# Substitutions in a minibinder against a flavodoxin-like domain-containing protein

The target was a flavodoxin-like domain-containing protein from Spirochaetota.

Target sequence: MRAAVVFFEGKNRAKTLEVAKGLAQGIESKGHQVDIIDGDRDVNSKLTMYQYIAVGASALTTFGGKIPEHVPKFLSNSGIIAGKRSFAFAVKGGLRIGKTLSTIMKAMEHEGMFLKYSEVLSSAVEAEAIGKRLHIE

Starting binder sequence: MEMTNQERYEYIEEEIYAFLRARNYKDIPKSELKKVLKEVLTEDEVDEFLEIAKSNGGYYDSAQIMYAYHKLKKDKVDF

Backbone model:
């Protein structure tokens, strides 16, 4: 099966990417193919071909729970994603991380995505453990 | 006639989504949320759910509800 891990850079792209790679490693260890997509750079990516879609971001500022406007814009232009099994994550790295996660979840719900899980992730090791548990089919 | 954990959590998930859709994903007061949860969860599970879900002025949004549900299922089933 094929999964996508879409991440949005936020304030700390390196950490956000590290977490996304950990998540992908966990999914790949179960025999699935994973593409990692930078939603701030690969803005014309299409998600129609994936069976499972993870979406993650960190906050734009240390104090805010906001995510980039690019998240809902990216999702609305990413092809057929309604009804797809999905996972929402926020990368710990500022205050109000719960607001960051809820904003991601609401953007995914707005597109009709089927949220199977949501989590705040602090490290690639934690992300890998979660990735091993995602039910891609 | 025993339901697996996977089957049970899929049923709970479907009931929660049906409830949210029926309300057009509007914010839900605690008393209304508790009524729906009691239909599919044990009393202890309802208490745990409501401890995880942080209200905003006595109301819960869809993200708060789904996050609490996700934490409840975390150690029970894969996702």
């Amino acid at each position: 099966m094929r999964a996508a891990v879409v991440f949005f850079e936020g304030k700390n792209r390196a950490k956000t990417l590290e977490v996304a790679k950990g998540l992908a490693q966990g999914i790949e260890s179960k025999g699935h193919q994973v593409d990692i997509i930078d939603g701030d750079r690969d803005v014309n990516s299409k998600l129609t071909m994936y069976q499972y879609i993870a979406v993650g971001a960190s906050a734009l500022t240390t104090f805010g729970g906001k995510i980039p406007e690019h998240v809902p814009k990216f999702l609305s232009n990413s092809g057929i994603i309604a009804g797809k099994r999905s996972f929402a994550f926020a990368v710990k790295g500022g205050l109000r991380i719960g607001k960051t996660l809820s904003t991601i979840m609401k953007a995914m719900e707005h597109e009709g995505m089927f949220l199977k899980y949501s989590e705040v992730l602090s490290s690639a090791v934690e992300a890998e453990a979660i990735g091993k548990r995602l039910h891609i089919e | 006639m025993e339901m697996t954990n996977q089957e049970r959590y899929e049923y709970i998930e479907e009931e929660i989504y049906a409830f949210l859709r029926a309300r057009n994903y509007k914010d839900i007061p605690k008393s209304e949320l508790k009524k729906v949860l009691k239909e599919v969860l044990t009393e202890d599970e309802v208490d745990e759910f409501l401890e995880i879900a942080k209200s905003n002025g006595g109301y819960y949004d869809s993200a708060q509800i789904m996050y609490a549900y996700h934490k409840l299922k975390k150690d029970k089933v894969d996702f």

All structures and binding outcomes described here were computed rather than measured.

## Helix 4, the C-terminal tail and helix 1

The first variant combined H to Y at position 70 with V to E at position 77. In binder helix 4, H70 had packed along target L115 to S118 and hydrogen-bonded to L115 and S118, while binder V77 had made a backbone hydrogen bond to target R133. The variant was predicted to be a far weaker binder than the starting design, which remained the current lead. It could not be placed reliably, possibly because tyrosine could not reproduce the histidine's hydrogen bonds.

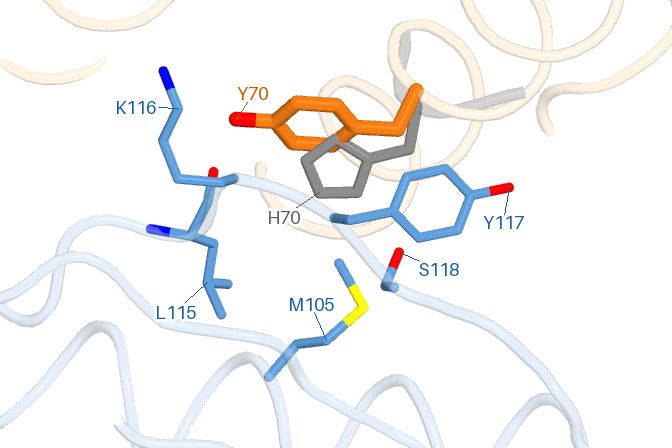
H to Y at position 70, overlaid on the earlier pose, with the old side chain gray, the new one orange, and target M105 and L115 to S118 blue. Each close-up shows one of several predicted models, with close polar atoms joined by dashes; the text counts only contacts that most of the models share.

K to H at position 71 was paired with K to W at position 73. Binder K71 had hydrogen-bonded to target Y117 and S118 and formed a salt bridge with E119, and K73 had bonded to the target K116 backbone. Predicted binding was diminished. H71 still met Y117 and S118 but not E119, and W73 made no lasting contact. Losing the polar link from position 71 to E119 may have contributed.

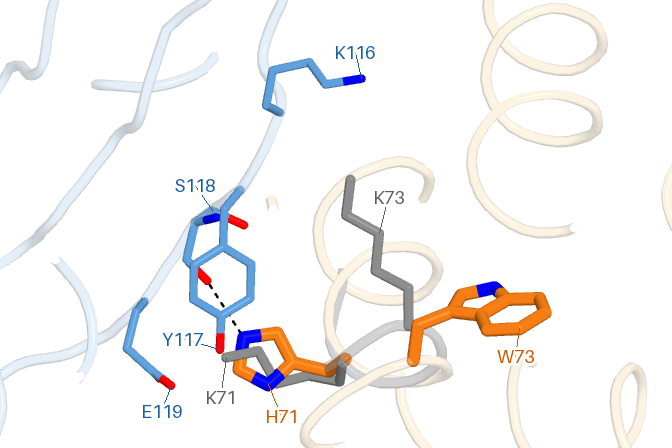
K to H at position 71 and K to W at position 73, beside target K116 to E119.

E to Q at position 13 came with K to I at position 74. In helix 1, binder E13 had lain against target F114 and formed a salt bridge with K116, while K74 had touched target Y117 and R133 and paired with E119. The computed result was a large regression from the current lead. Both new residues kept the packing, and Q13 bonded to the target L115 backbone. Binder E10 took over the bridge to K116, making the lost K74 bridge the likelier cause.

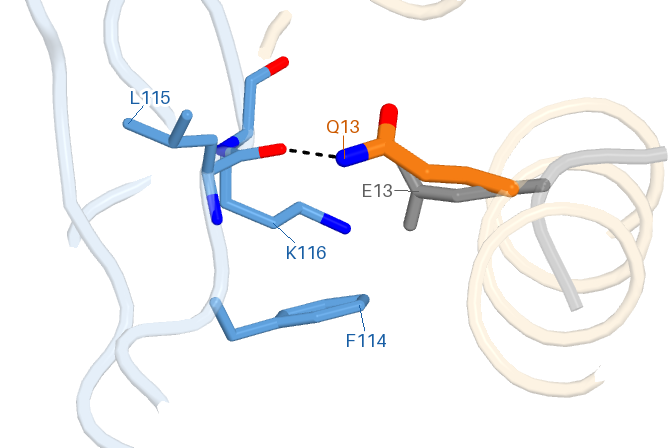
E to Q at position 13, beside target F114, L115 and K116.

The next variant carried Y to F at position 17 and F to Y at position 79. Binder Y17 had touched target F114 and bonded to the L115 backbone, and the terminal F79 had nestled among target K116, Y117, I130, R133 and L134. Affinity was expected to fall sharply. No dependable complex emerged, so the effects of removing one hydroxyl and adding another could not be separated.

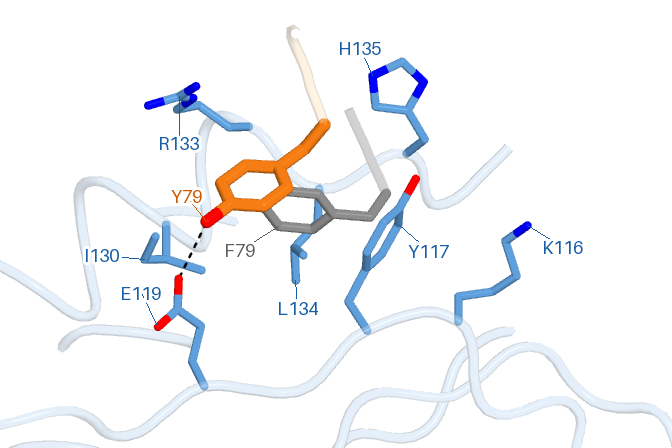
F to Y at position 79, with target residues including Y117, I130, R133 and L134.

Y to Q at position 67 accompanied K to D at position 73. Binder Y67 had rested on target L101, and K73 had bonded to the target K116 backbone. Modelled recognition of the target was much poorer. The binding geometry was uncertain, but glutamine offers less hydrophobic surface, and an aspartate side chain cannot donate lysine's hydrogen bond.

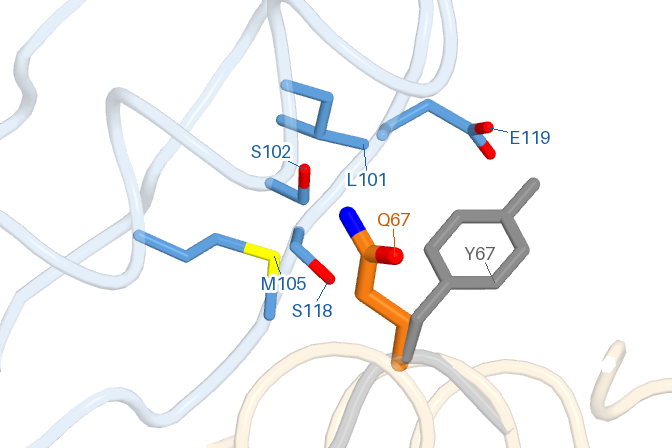
Y to Q at position 67, overlaid on the earlier pose near target L101, M105 and S118.

S to A at position 62 was combined with H to F at position 70. Binder S62 had hydrogen-bonded to target E109, and H70 to target L115 and S118. This variant was predicted to be a weaker binder than the current lead. A62 only grazed E109, while F70 packed against target M105 and L115 to S118 without hydrogen bonds. Ring packing alone apparently did not replace the polar contacts.

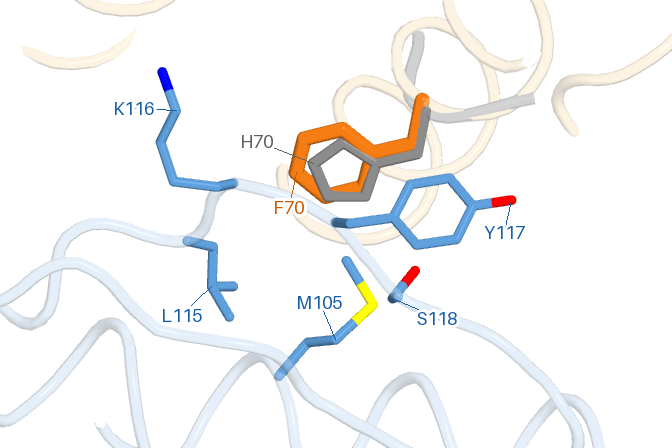
H to F at position 70, beside target M105 and L115 to S118.

## Helix 4 and its flanking loops

D to K at position 61 was tested with F to Y at position 79. Binder D61 had formed a salt bridge with target K106, and F79 had occupied the patch around target I130. Computed binding was reduced. K61 had no stable partner, whereas Y79 kept most of the packing and added a hydrogen bond to target R133. Repulsion between K61 and K106 was a plausible cause, although the tyrosine may have shared the cost.

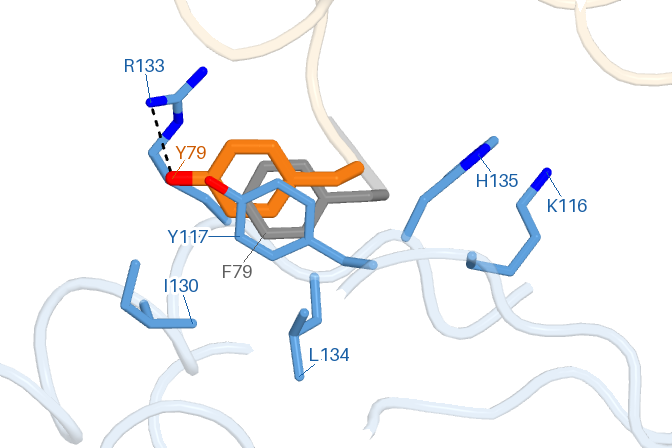
F to Y at position 79, near target Y117, I130, R133 and L134.

H to V at position 70 and F to S at position 79 replaced the binder rings lying along target L115 to S118 and against I130 and L134, respectively. The prediction was a large step back from the current lead. No reliable placement was found, perhaps because the smaller residues gave up hydrogen bonds and packing at once.

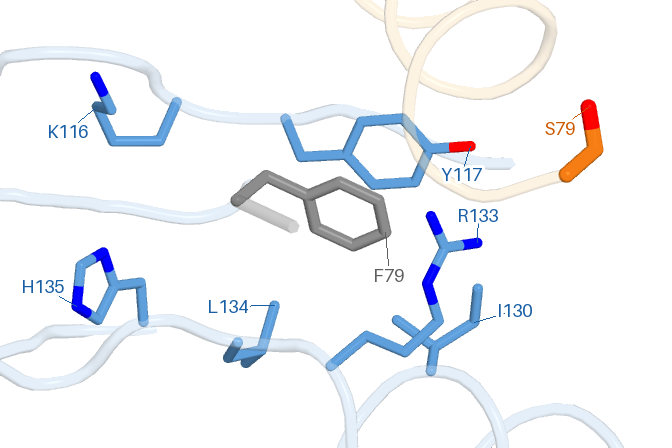
F to S at position 79, overlaid on the earlier pose near target Y117, I130 and L134.

E to R at position 14 was joined by K to Q at position 71. Binder E14 had made no persistent contact, and K71 had engaged target Y117, S118 and E119. Affinity was expected to increase, and the variant became the current lead with both substitutions. Q71 kept the S118 backbone bond and hydrogen-bonded to E119, and binder Y67 gained packing on S118. A neutral polar residue thus seemed sufficient at position 71. R14 had no steady partner, although its charge may have mattered.

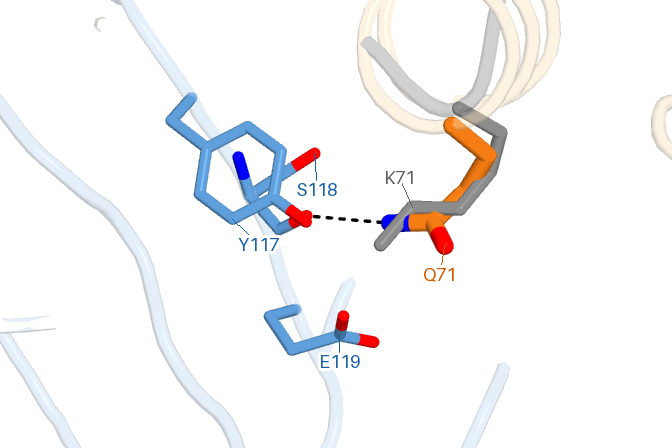
K to Q at position 71, beside target Y117, S118 and E119.

D to S at position 61 and F to V at position 79 altered the salt bridge to target K106 and the ring beside target I130. Modelled recognition was about unchanged, and neither substitution was kept. S61 scarcely reached K106, and binder D78 lost its hold on target R133. V79 still packed against target Y117, R133 and L134, suggesting that a smaller hydrophobic residue could serve.

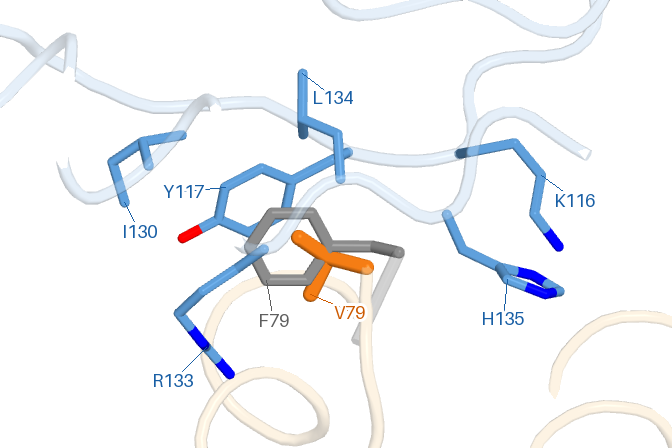
F to V at position 79, near target Y117, I130, R133 and L134.

S to Q at position 62 came with K to W at position 73. The old residues had hydrogen-bonded to target E109 and the K116 backbone, respectively. The variant was predicted to be about as effective a binder as the current lead, which was retained. Q62 kept the E109 bond and added packing on target K106. W73 found no steady partner, but binder Y9 bonded to the K116 backbone, possibly compensating.

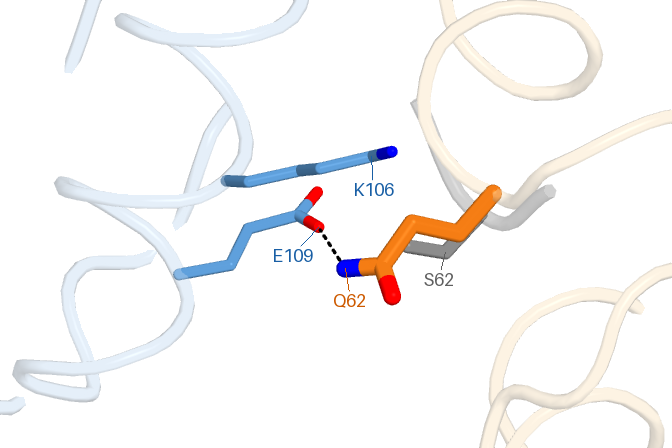
S to Q at position 62, beside target K106 and E109.

D to E at position 61 was paired with F to V at position 79, again changing the residues facing target K106 and the I130 patch. Predicted binding was roughly preserved, and the current lead stood. E61 kept the salt bridge, and V79 packed as before. Since serine had fared similarly, this bridge appeared dispensable.

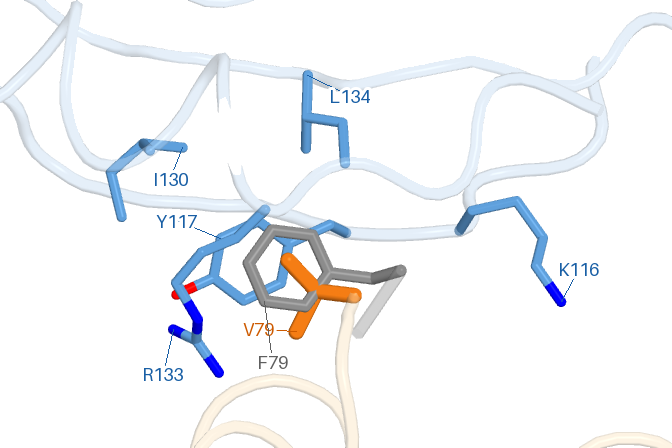
F to V at position 79, near target K116, Y117, I130, R133 and L134.

H to N at position 70 and F to A at position 79 removed the rings contacting target L115 to S118 and the I130 patch. The computed outcome was a large regression. The binder had no trustworthy bound position. Asparagine may have been too small to mimic histidine, and alanine too small to pack as valine had.

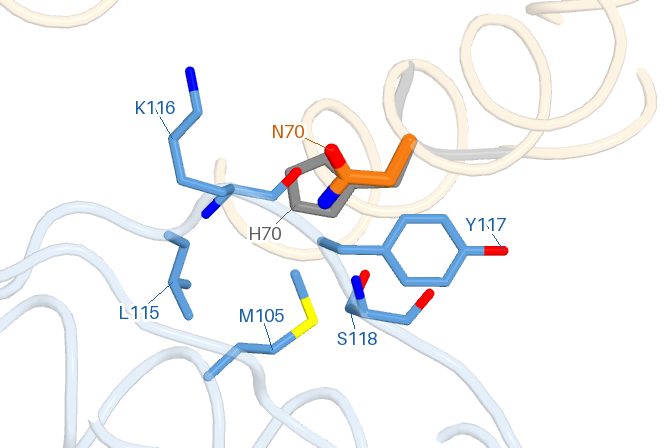
H to N at position 70, overlaid on the earlier pose beside target M105 and L115 to S118.

## Helix 1 and the connecting loops

E to N at position 13 was combined with Y to L at position 25. Binder E13 had touched target F114 and paired with K116, and Y25 had rested against target E109. Affinity was expected to rise, and both substitutions entered the current lead. N13 stayed on F114 and bonded to the target L115 backbone, L25 still met E109, and binder E10 gained salt bridges to target R85 and K116. This network may have helped, although neither substitution was tested alone.

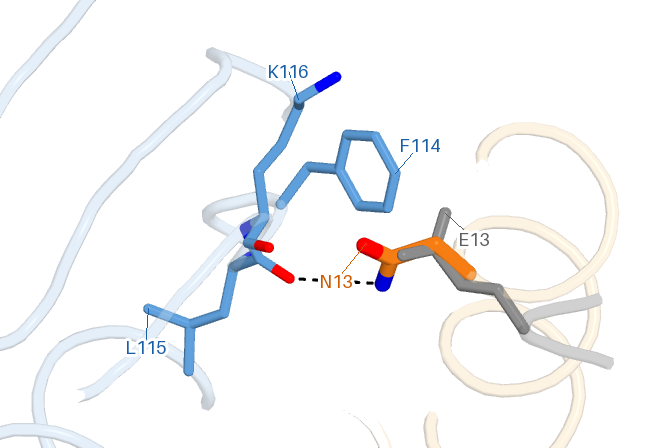
E to N at position 13, beside target F114, L115 and K116.

N to G at position 24 and N to F at position 56 changed binder loop residues with no consistent target contact. Modelled recognition was poorer. Neither new residue engaged the target, yet binder M66 lost its packing on target M105 and L115, and H70 lost a bond to the target Y117 backbone. Direct contacts did not explain the result, which may have reflected altered loop shape.

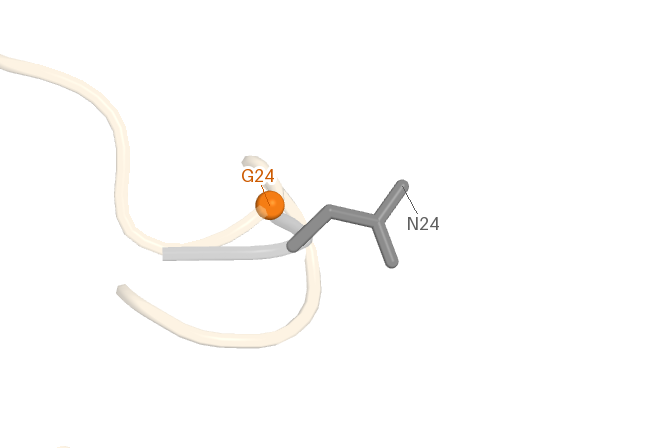
N to G at position 24, with no target residue near enough to be drawn.

E to D at position 10 accompanied R to D at position 14. Binder E10 had bridged to target R85 and K116, and R14 had lain on target F114 near the like-charged R85. The variant was predicted to bind about as well as the current lead and was not adopted. D10 kept both bridges and D14 added one to K116. Lost packing, of binder N13 on F114 and M66 on target M105, may have offset that gain.

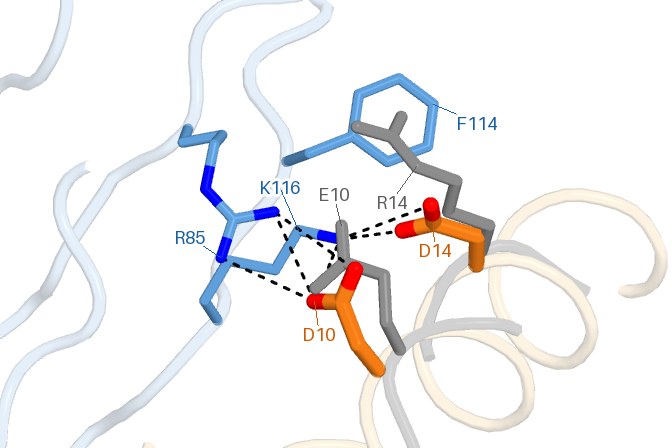
E to D at position 10 and R to D at position 14, beside target R85, F114 and K116.

## The complete interface

The best design carried E to N at position 13, E to R at position 14, Y to L at position 25 and K to Q at position 71. It was predicted to bind far better than the starting design, with a confidently modelled interface.

Final binder sequence: MEMTNQERYEYINREIYAFLRARNLKDIPKSELKKVLKEVLTEDEVDEFLEIAKSNGGYYDSAQIMYAYHQLKKDKVDF

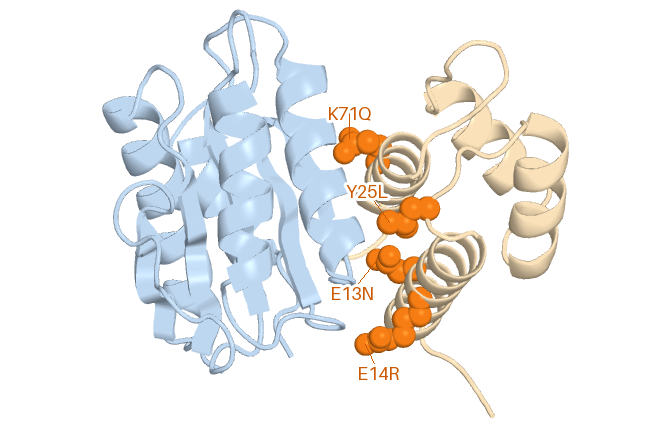
The final complex, with the target pale blue, the binder pale orange and the substituted side chains as orange spheres.

The predictions favored a binder that combined packing with hydrogen bonds along target F114 to E119. In binder helix 4, this meant histidine at position 70, glutamine at 71, lysine at 74, and hydrophobic surface at 66 and 67. In helix 1, it meant an acid at position 10 facing target R85 and K116, asparagine at 13 and tyrosine at 17. Binder position 79 accepted hydrophobic phenylalanine or valine, position 62 a hydrogen-bonding serine or glutamine, and position 61 an acid or serine.

The predictions disfavored variants that replaced binder H70, removed the Y67 ring or the K74 charge, put lysine at position 61, or put tyrosine, serine or alanine at 79. Loop changes away from the target could also be costly. Because every variant carried a pair of substitutions, these preferences for single positions remained inferences.